# Editing a minibinder against a DUF3757 domain-containing protein

Target, from Paludibacterium sp.: MVKVKIAWLTASLLTVMTPAWAGSSAHCPAIRDIKVRGMLYSARVDGGGKWLGIADAGSRGRVKTFDRAIIYPTEQPTGKAGDTRRLEDMPARFGKCSYNLEHGSVDLRFKPATQPVVFVSPRATASWQKETGAFDFRYFQCRQADPTACLFVYTD

Starting binder: MSEEEKEYVQAYLDYMRRALNDFLDKLIENPDADVDLDDIREQAKSDFASKNPLPPNPSPELRARLDEIDREFLSTLKDIAEEL

Structure prediction before any mutation:
């Protein structure tokens, strides 16, 4: 005669609901999702956002490979005493998703479905690397073979 | 066409492609803007012309190339508007 009793875990279910922070995410469009009409390259985003770019003079043809994504922090931490902010914690402007064409290249810009938005600087990872450009300006670059690996976050 | 005319055509093409990208950037920044596509085209042409005088004795080939670039510019503006 064996009886198994399930112990009641009546520990308080009044645990604080963590606030749901509603952020949005996107990634550079997959090559197969890019449509071409004349010099206009475009892709749709679930939820109504769009990718658009105009090929430069002399650039044309179908999309061949992904080159990179770029995100620009809106502020540059100084590194002086008292400034402990990190580059990846900064608000950002989205730069571009760049693709190589049969001839030349195109840069796609992201249009969110609803404006205004604030982009978030990505964490430095295998996907996103910190870069130093002209005048010691620091930014983030994503050089992945798969553009959908270049994830970024923004808020409405 | 002369070398001067070829350089003029290339300068116009480069300018108009930059103007298209500038328009795209502005529209993404302010998607509620009320725009007139013909005004955008005419403004771009006027801006270029004010900085780049037409070569002397323009050939028919030059004029045809400029008209072609003009038509392509307007067609692309319409394509952008349809995507948005």

All structures and binding effects here come from computation, not measurement.

## p.Arg17Trp + p.Leu20Val + p.Glu83Asp

In binder helix 1, Arg17 hydrogen-bonds to the backbone of target Ala55 and Asp56, and Leu20 touches target Ile54. In helix 3, Glu83 forms a salt bridge with target Arg37. The change seems to hurt predicted binding. Val20 and Asp83 keep those partners, but Trp17 loses the Asp56 bond, a possible cause.

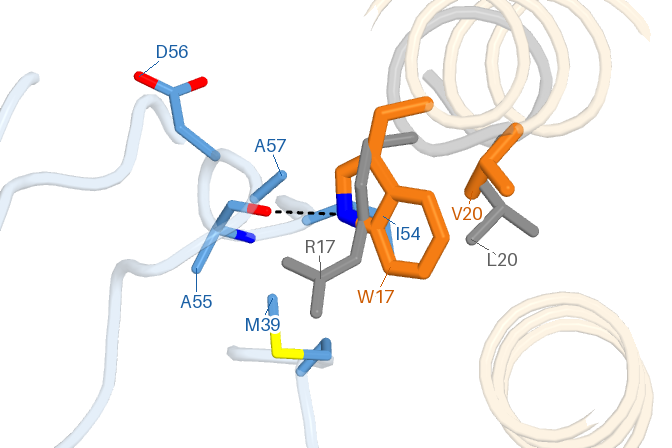
p.Arg17Trp + p.Leu20Val near target Met39 and Ile54 to Ala57, with old side chains gray, new ones orange and target residues blue. Each close-up shows one of several predicted models, with close polar atoms joined by dashes; a bond that most other predictions lack is treated as absent in the text.

## p.Asn21Trp + p.Asp25Tyr + p.Ile80Tyr

Binder Asn21 hydrogen-bonds to target Arg109, Asp25 pairs with its charge, and Ile80 rests on target Leu40 and Ile54. Basically, this step pushes predicted binding sharply downward. No reliable complex emerges; three aromatic rings may crowd the interface while removing polar links.

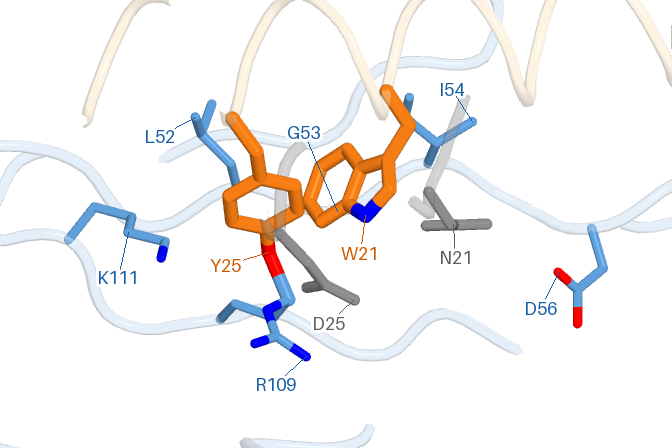
p.Asn21Trp + p.Asp25Tyr near target Ile54 and Arg109.

## p.Arg17Lys + p.Asp25His + p.Glu83Tyr

Binder Arg17 bonds to the target backbone, while Asp25 and Glu83 pair with target Arg109 and Arg37. Consider this trio, which tends to worsen modelled binding greatly. Its placement is uncertain, but removing two salt-bridging acids is plausibly costly.

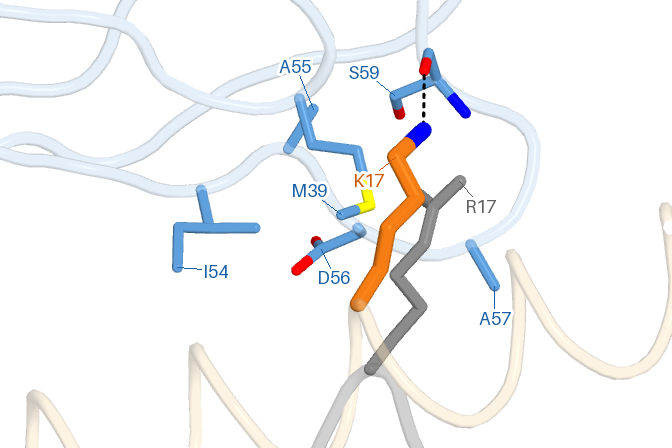
p.Arg17Lys near target Met39, Ala55 and Asp56.

## p.Glu72Arg + p.Asp79Tyr + p.Glu83Trp

Along binder helix 3, Glu72 touches target Met39, and Asp79 and Glu83 pair with target Arg37. The change seems to weaken computed binding. Arg72 makes no lasting contact, and both rings lie against target Leu52, packing that apparently cannot offset two lost salt bridges.

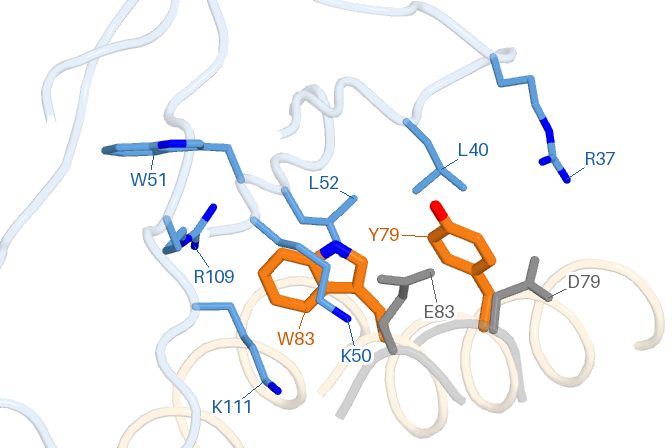
p.Glu83Trp + p.Asp79Tyr near target Arg37, Lys50 and Leu52, with the old binder overlaid on the new pose.

## p.Arg17Lys + p.Leu24Arg + p.Asp79Ser

Binder Leu24 covers target Leu52 and Gly53, Arg17 bonds to the target backbone, and Asp79 pairs with target Arg37. Basically, these edits drive expected binding far downward. No dependable pose results. Putting a charge on a nonpolar patch is one suspect among three.

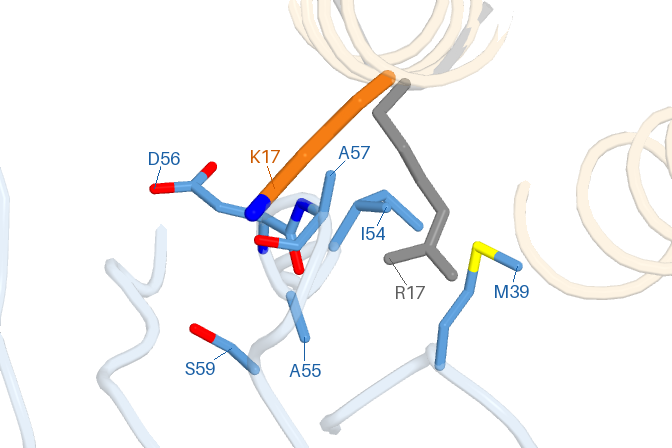
p.Arg17Lys near target Ala55 and Asp56, overlaid on the parent's pose.

## p.Glu83Ala

Besides pairing with target Arg37, binder Glu83 touches target Leu52 and makes a backbone hydrogen bond with target Lys50. Consider its truncation, which tends to worsen predicted binding. Only the backbone bond survives, suggesting that the side chain contributes in this parent.

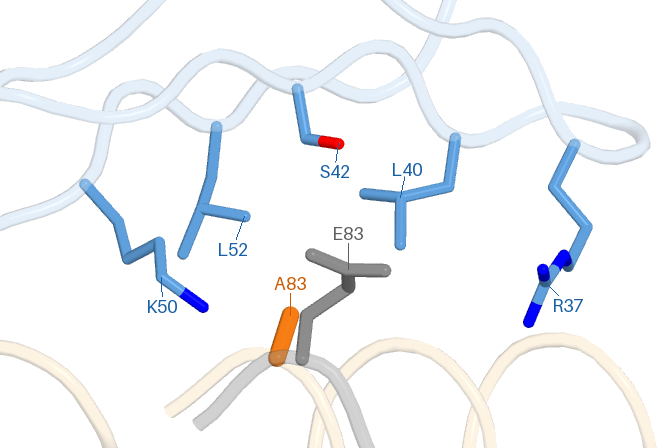
p.Glu83Ala near target Arg37, Lys50 and Leu52.

## p.Leu13Asn + p.Ile28Val + p.Glu72Tyr

Binder Leu13 touches target Ala57, Ile28 lies against target Arg109 and Lys111, and Glu72 meets target Met39. The change seems to do little to predicted binding, so the parent stays. Asn13 disengages and Val28 loses Lys111, while Tyr72 gains a hydrogen bond to the Met39 backbone. Losses and gains may cancel.

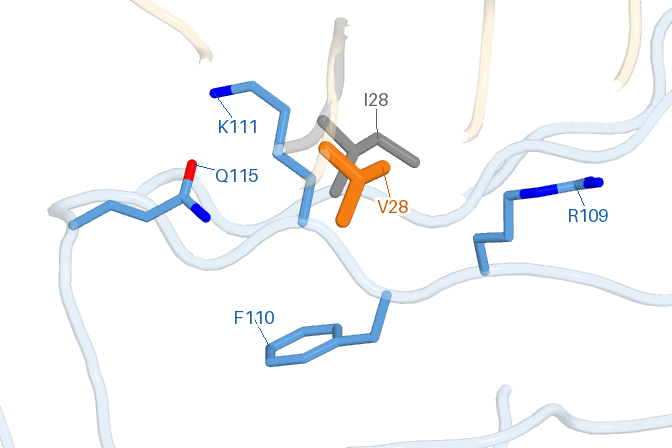
p.Ile28Val near target Arg109, Lys111 and Gln115.

## p.Arg17Lys + p.Asn21Phe + p.Pro31Ile

Binder Arg17 and Asn21 donate or share hydrogen bonds with the target, and loop residue Pro31 touches target Gln115. Basically, this combination sends computed binding steeply downward. The complex is too uncertain to assign blame, though phenylalanine cannot reproduce the side-chain bond to target Arg109.

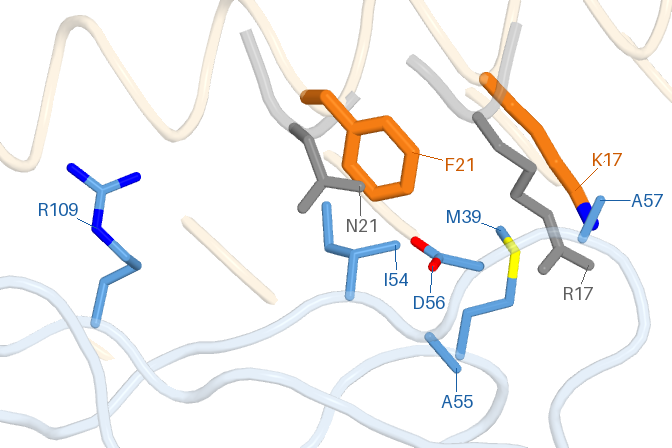
p.Arg17Lys + p.Asn21Phe near target Ile54, Asp56 and Arg109.

## p.Leu24Lys + p.Glu72Pro + p.Ile80Leu

Binder Leu24 sits on target Leu52, Glu72 on target Met39, and Ile80 on target Leu40 and Ile54. Consider these edits, which tend to worsen predicted binding severely. No convincing pose appears. Lysine may be hard to bury, and proline may distort helix 3.

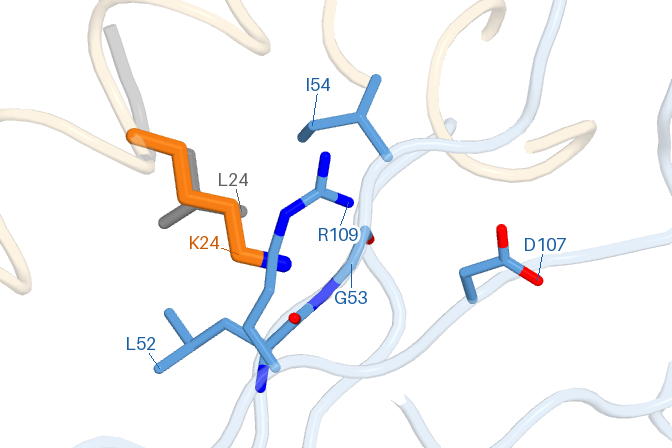
p.Leu24Lys near target Leu52 and Gly53, overlaid on the parent's pose.

## p.Asn21Trp + p.Ile80Phe + p.Glu82Trp

Binder Asn21 and Ile80 both touch target Ile54, while Glu82 pairs with target Arg37. The change seems to hurt modelled binding badly. With no trustworthy complex, crowding around Ile54 and a lost salt bridge remain guesses.

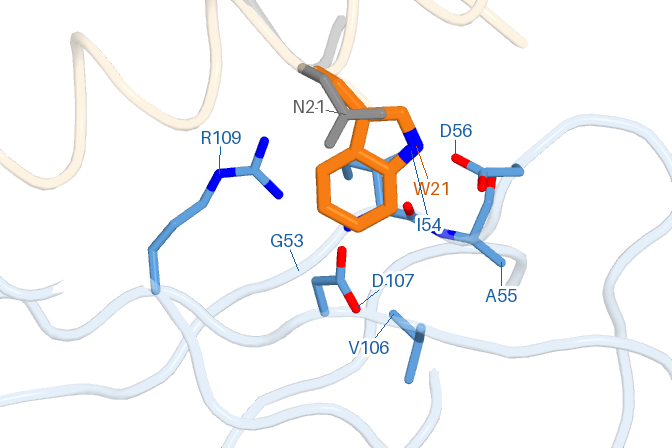
p.Asn21Trp near target Ile54 and Arg109, overlaid on the parent's pose.

## p.Glu29Gln

Binder Glu29, in helix 1, has no stable partner on the target. Basically, neutralizing it moves predicted binding almost nowhere, and the parent stays. Gln29 only grazes target Pro116, probably too lightly to matter.

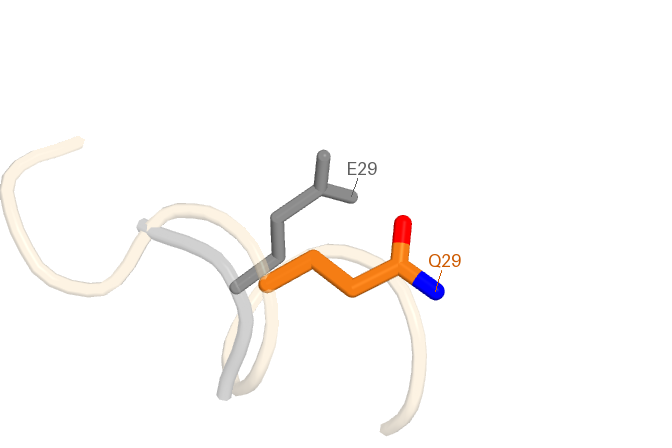
p.Glu29Gln, with no target residue near enough to draw.

## p.Leu20Ile + p.Thr76Tyr + p.Ile80Tyr

Binder Leu20 and Ile80 meet target Ile54, and Thr76 touches target Met39. Consider this set, which tends to lower expected binding drastically. The binder finds no reliable placement, perhaps because two tyrosines overfill the space.

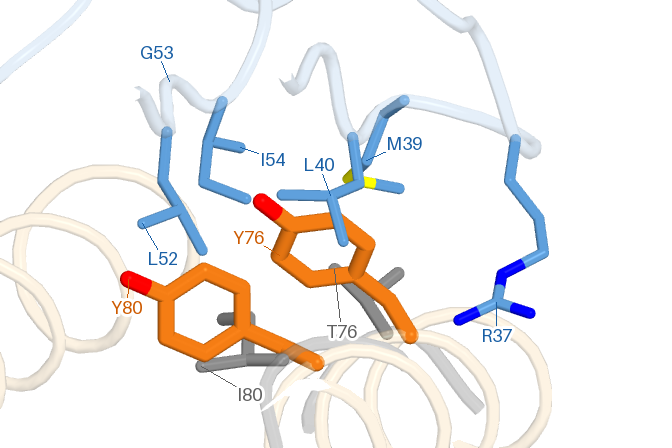
p.Ile80Tyr + p.Thr76Tyr near target Met39, Leu40 and Ile54, overlaid on the parent's pose.

## p.Leu13Glu

Binder Leu13 leans on Ala57 in a target loop. The change seems to help predicted binding, and this design becomes the parent. Glu13 retains the contact; elsewhere, binder Asn21 gains a hydrogen bond to the target Ile54 backbone, and Ile80 leaves target Leu40. A small shift in seating may be responsible, as the local contacts do not explain the gain.

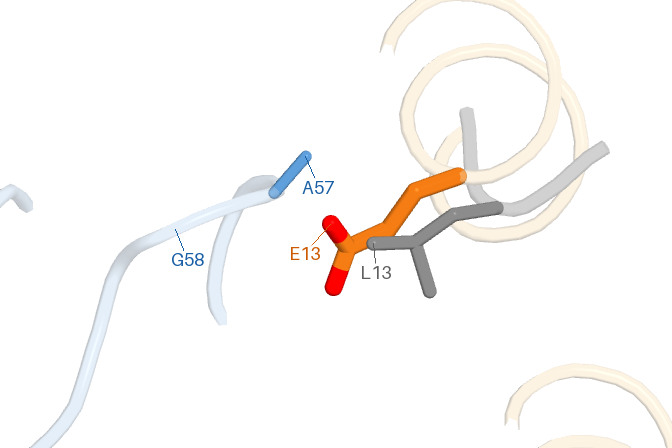
p.Leu13Glu near target Ala57 and Gly58.

## p.Leu20Arg

Binder Leu20 makes a hydrophobic contact with target Ile54. Basically, arginine here pushes predicted binding far downward. Arg20 touches target Met39 instead, and binder Arg17 and Asn21 each lose a hydrogen bond to the target backbone. The long, charged side chain probably fits this nonpolar site poorly and unsettles its neighbors.

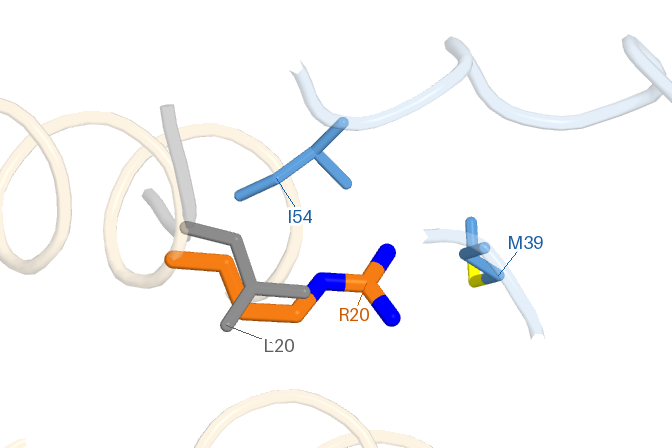
p.Leu20Arg near target Met39 and Ile54.

## p.Asn21Lys + p.Glu29Gln + p.Leu84Ile

Binder Asn21 bonds to target Ile54 and Arg109, Glu29 brushes target Gln115 and Pro116, and terminal Leu84 touches target Leu52 and Lys111. Consider this step, which tends to improve computed binding; all three edits enter the parent. Lys21 trades the hydrogen bonds for a salt bridge with target Asp56, Gln29 stays peripheral, and Ile84 keeps only Lys111. The new charge pair is a plausible cause, though it is not tested alone.

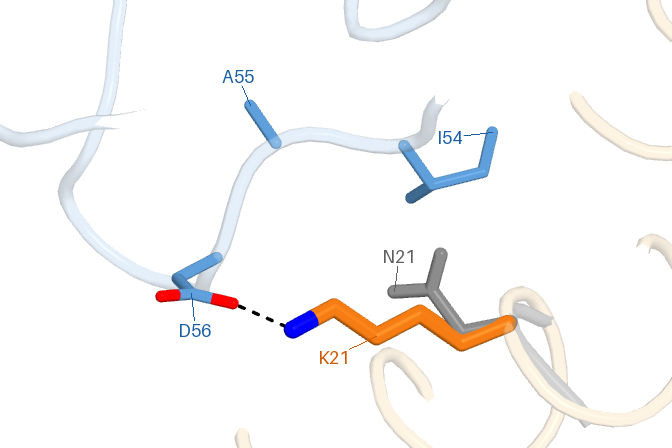
p.Asn21Lys near target Ile54 and Asp56, with the old binder overlaid on the new pose.

## p.Leu24Lys

Binder Leu24 still covers target Leu52 and Gly53. The change seems to damage predicted binding severely, leaving no credible pose. This lone edit suggests that the patch needs a nonpolar partner, consistent with both earlier combinations that put a charge here.

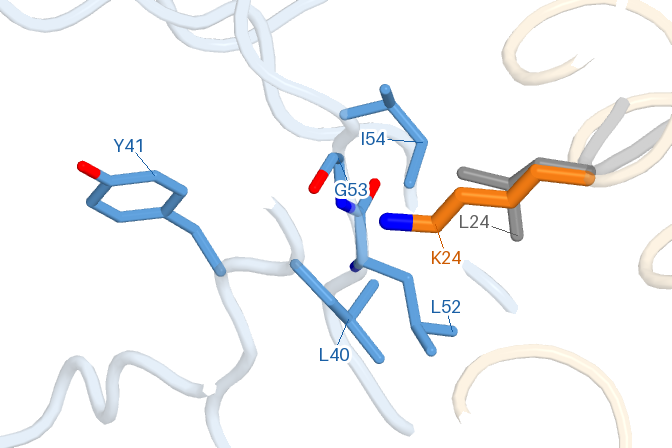
p.Leu24Lys near target Leu52, Gly53 and Ile54, overlaid on the parent's pose.

## p.Gln10Met

Binder Gln10, in helix 1, just skims target Ala57. Basically, methionine leaves modelled binding about where it was, so the parent stays. Met10 holds no contact, suggesting that the position is marginal.

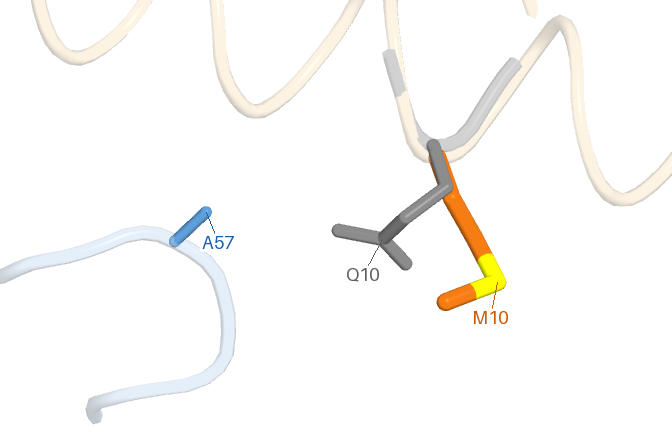
p.Gln10Met near target Ala57.

## p.Arg17Thr + p.Arg18Glu + p.Glu83Ala

Binder Arg17 spans target Met39 and Ile54 to Ala57, with two bonds to their backbone. Arg18 has no lasting target contact, and Glu83 pairs with target Arg37. Consider this combination, which tends to improve predicted binding and becomes the parent. Thr17 still touches Met39, Asp56 and Ala57 without those bonds, Glu18 remains free, and Ala83 loses the salt bridge. Binder Ile84 gains a backbone bond with target Lys50. The contacts do not readily explain the gain, especially since p.Glu83Ala alone fares worse in the starting design.

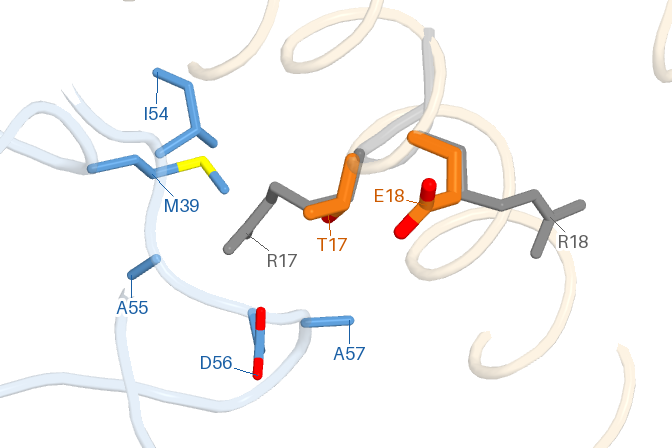
p.Arg17Thr + p.Arg18Glu near target Met39, Asp56 and Ala57.

## The resulting design

The best design carries p.Leu13Glu + p.Arg17Thr + p.Arg18Glu + p.Asn21Lys + p.Glu29Gln + p.Glu83Ala + p.Leu84Ile. It is predicted to bind far better than the start, with a confidently modelled interface.

Final binder: MSEEEKEYVQAYEDYMTEALKDFLDKLIQNPDADVDLDDIREQAKSDFASKNPLPPNPSPELRARLDEIDREFLSTLKDIAEAI

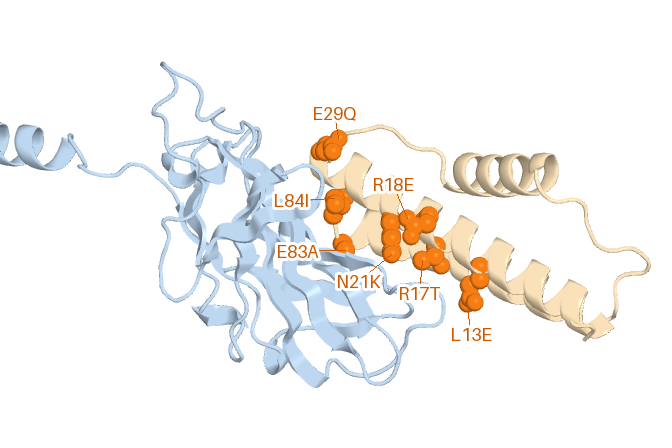
The whole final complex, with the target pale blue, the binder pale orange and side chains that differ from the start as orange spheres.

## What this target wants

The predictions favor aliphatic side chains over the target's Leu52 to Ile54 strand, supplied by binder Leu20, Leu24, Ile28 and Ile80. Around this core they favor complementary charges: binder Lys21 for target Asp56, Asp25 for target Arg109, and Asp79 and Glu82 for target Arg37. Binder Thr17 suffices against the target's Asp56 loop, and positions 83 and 84 hold target Lys50 through their backbones. Positions 10 and 29 appear tolerant.

The clearest thing to avoid is positive charge at binder position 20 or 24. Aromatic rings at 21 or 80 and lysine at 17 also accompany large predicted losses, though only in combination with other edits.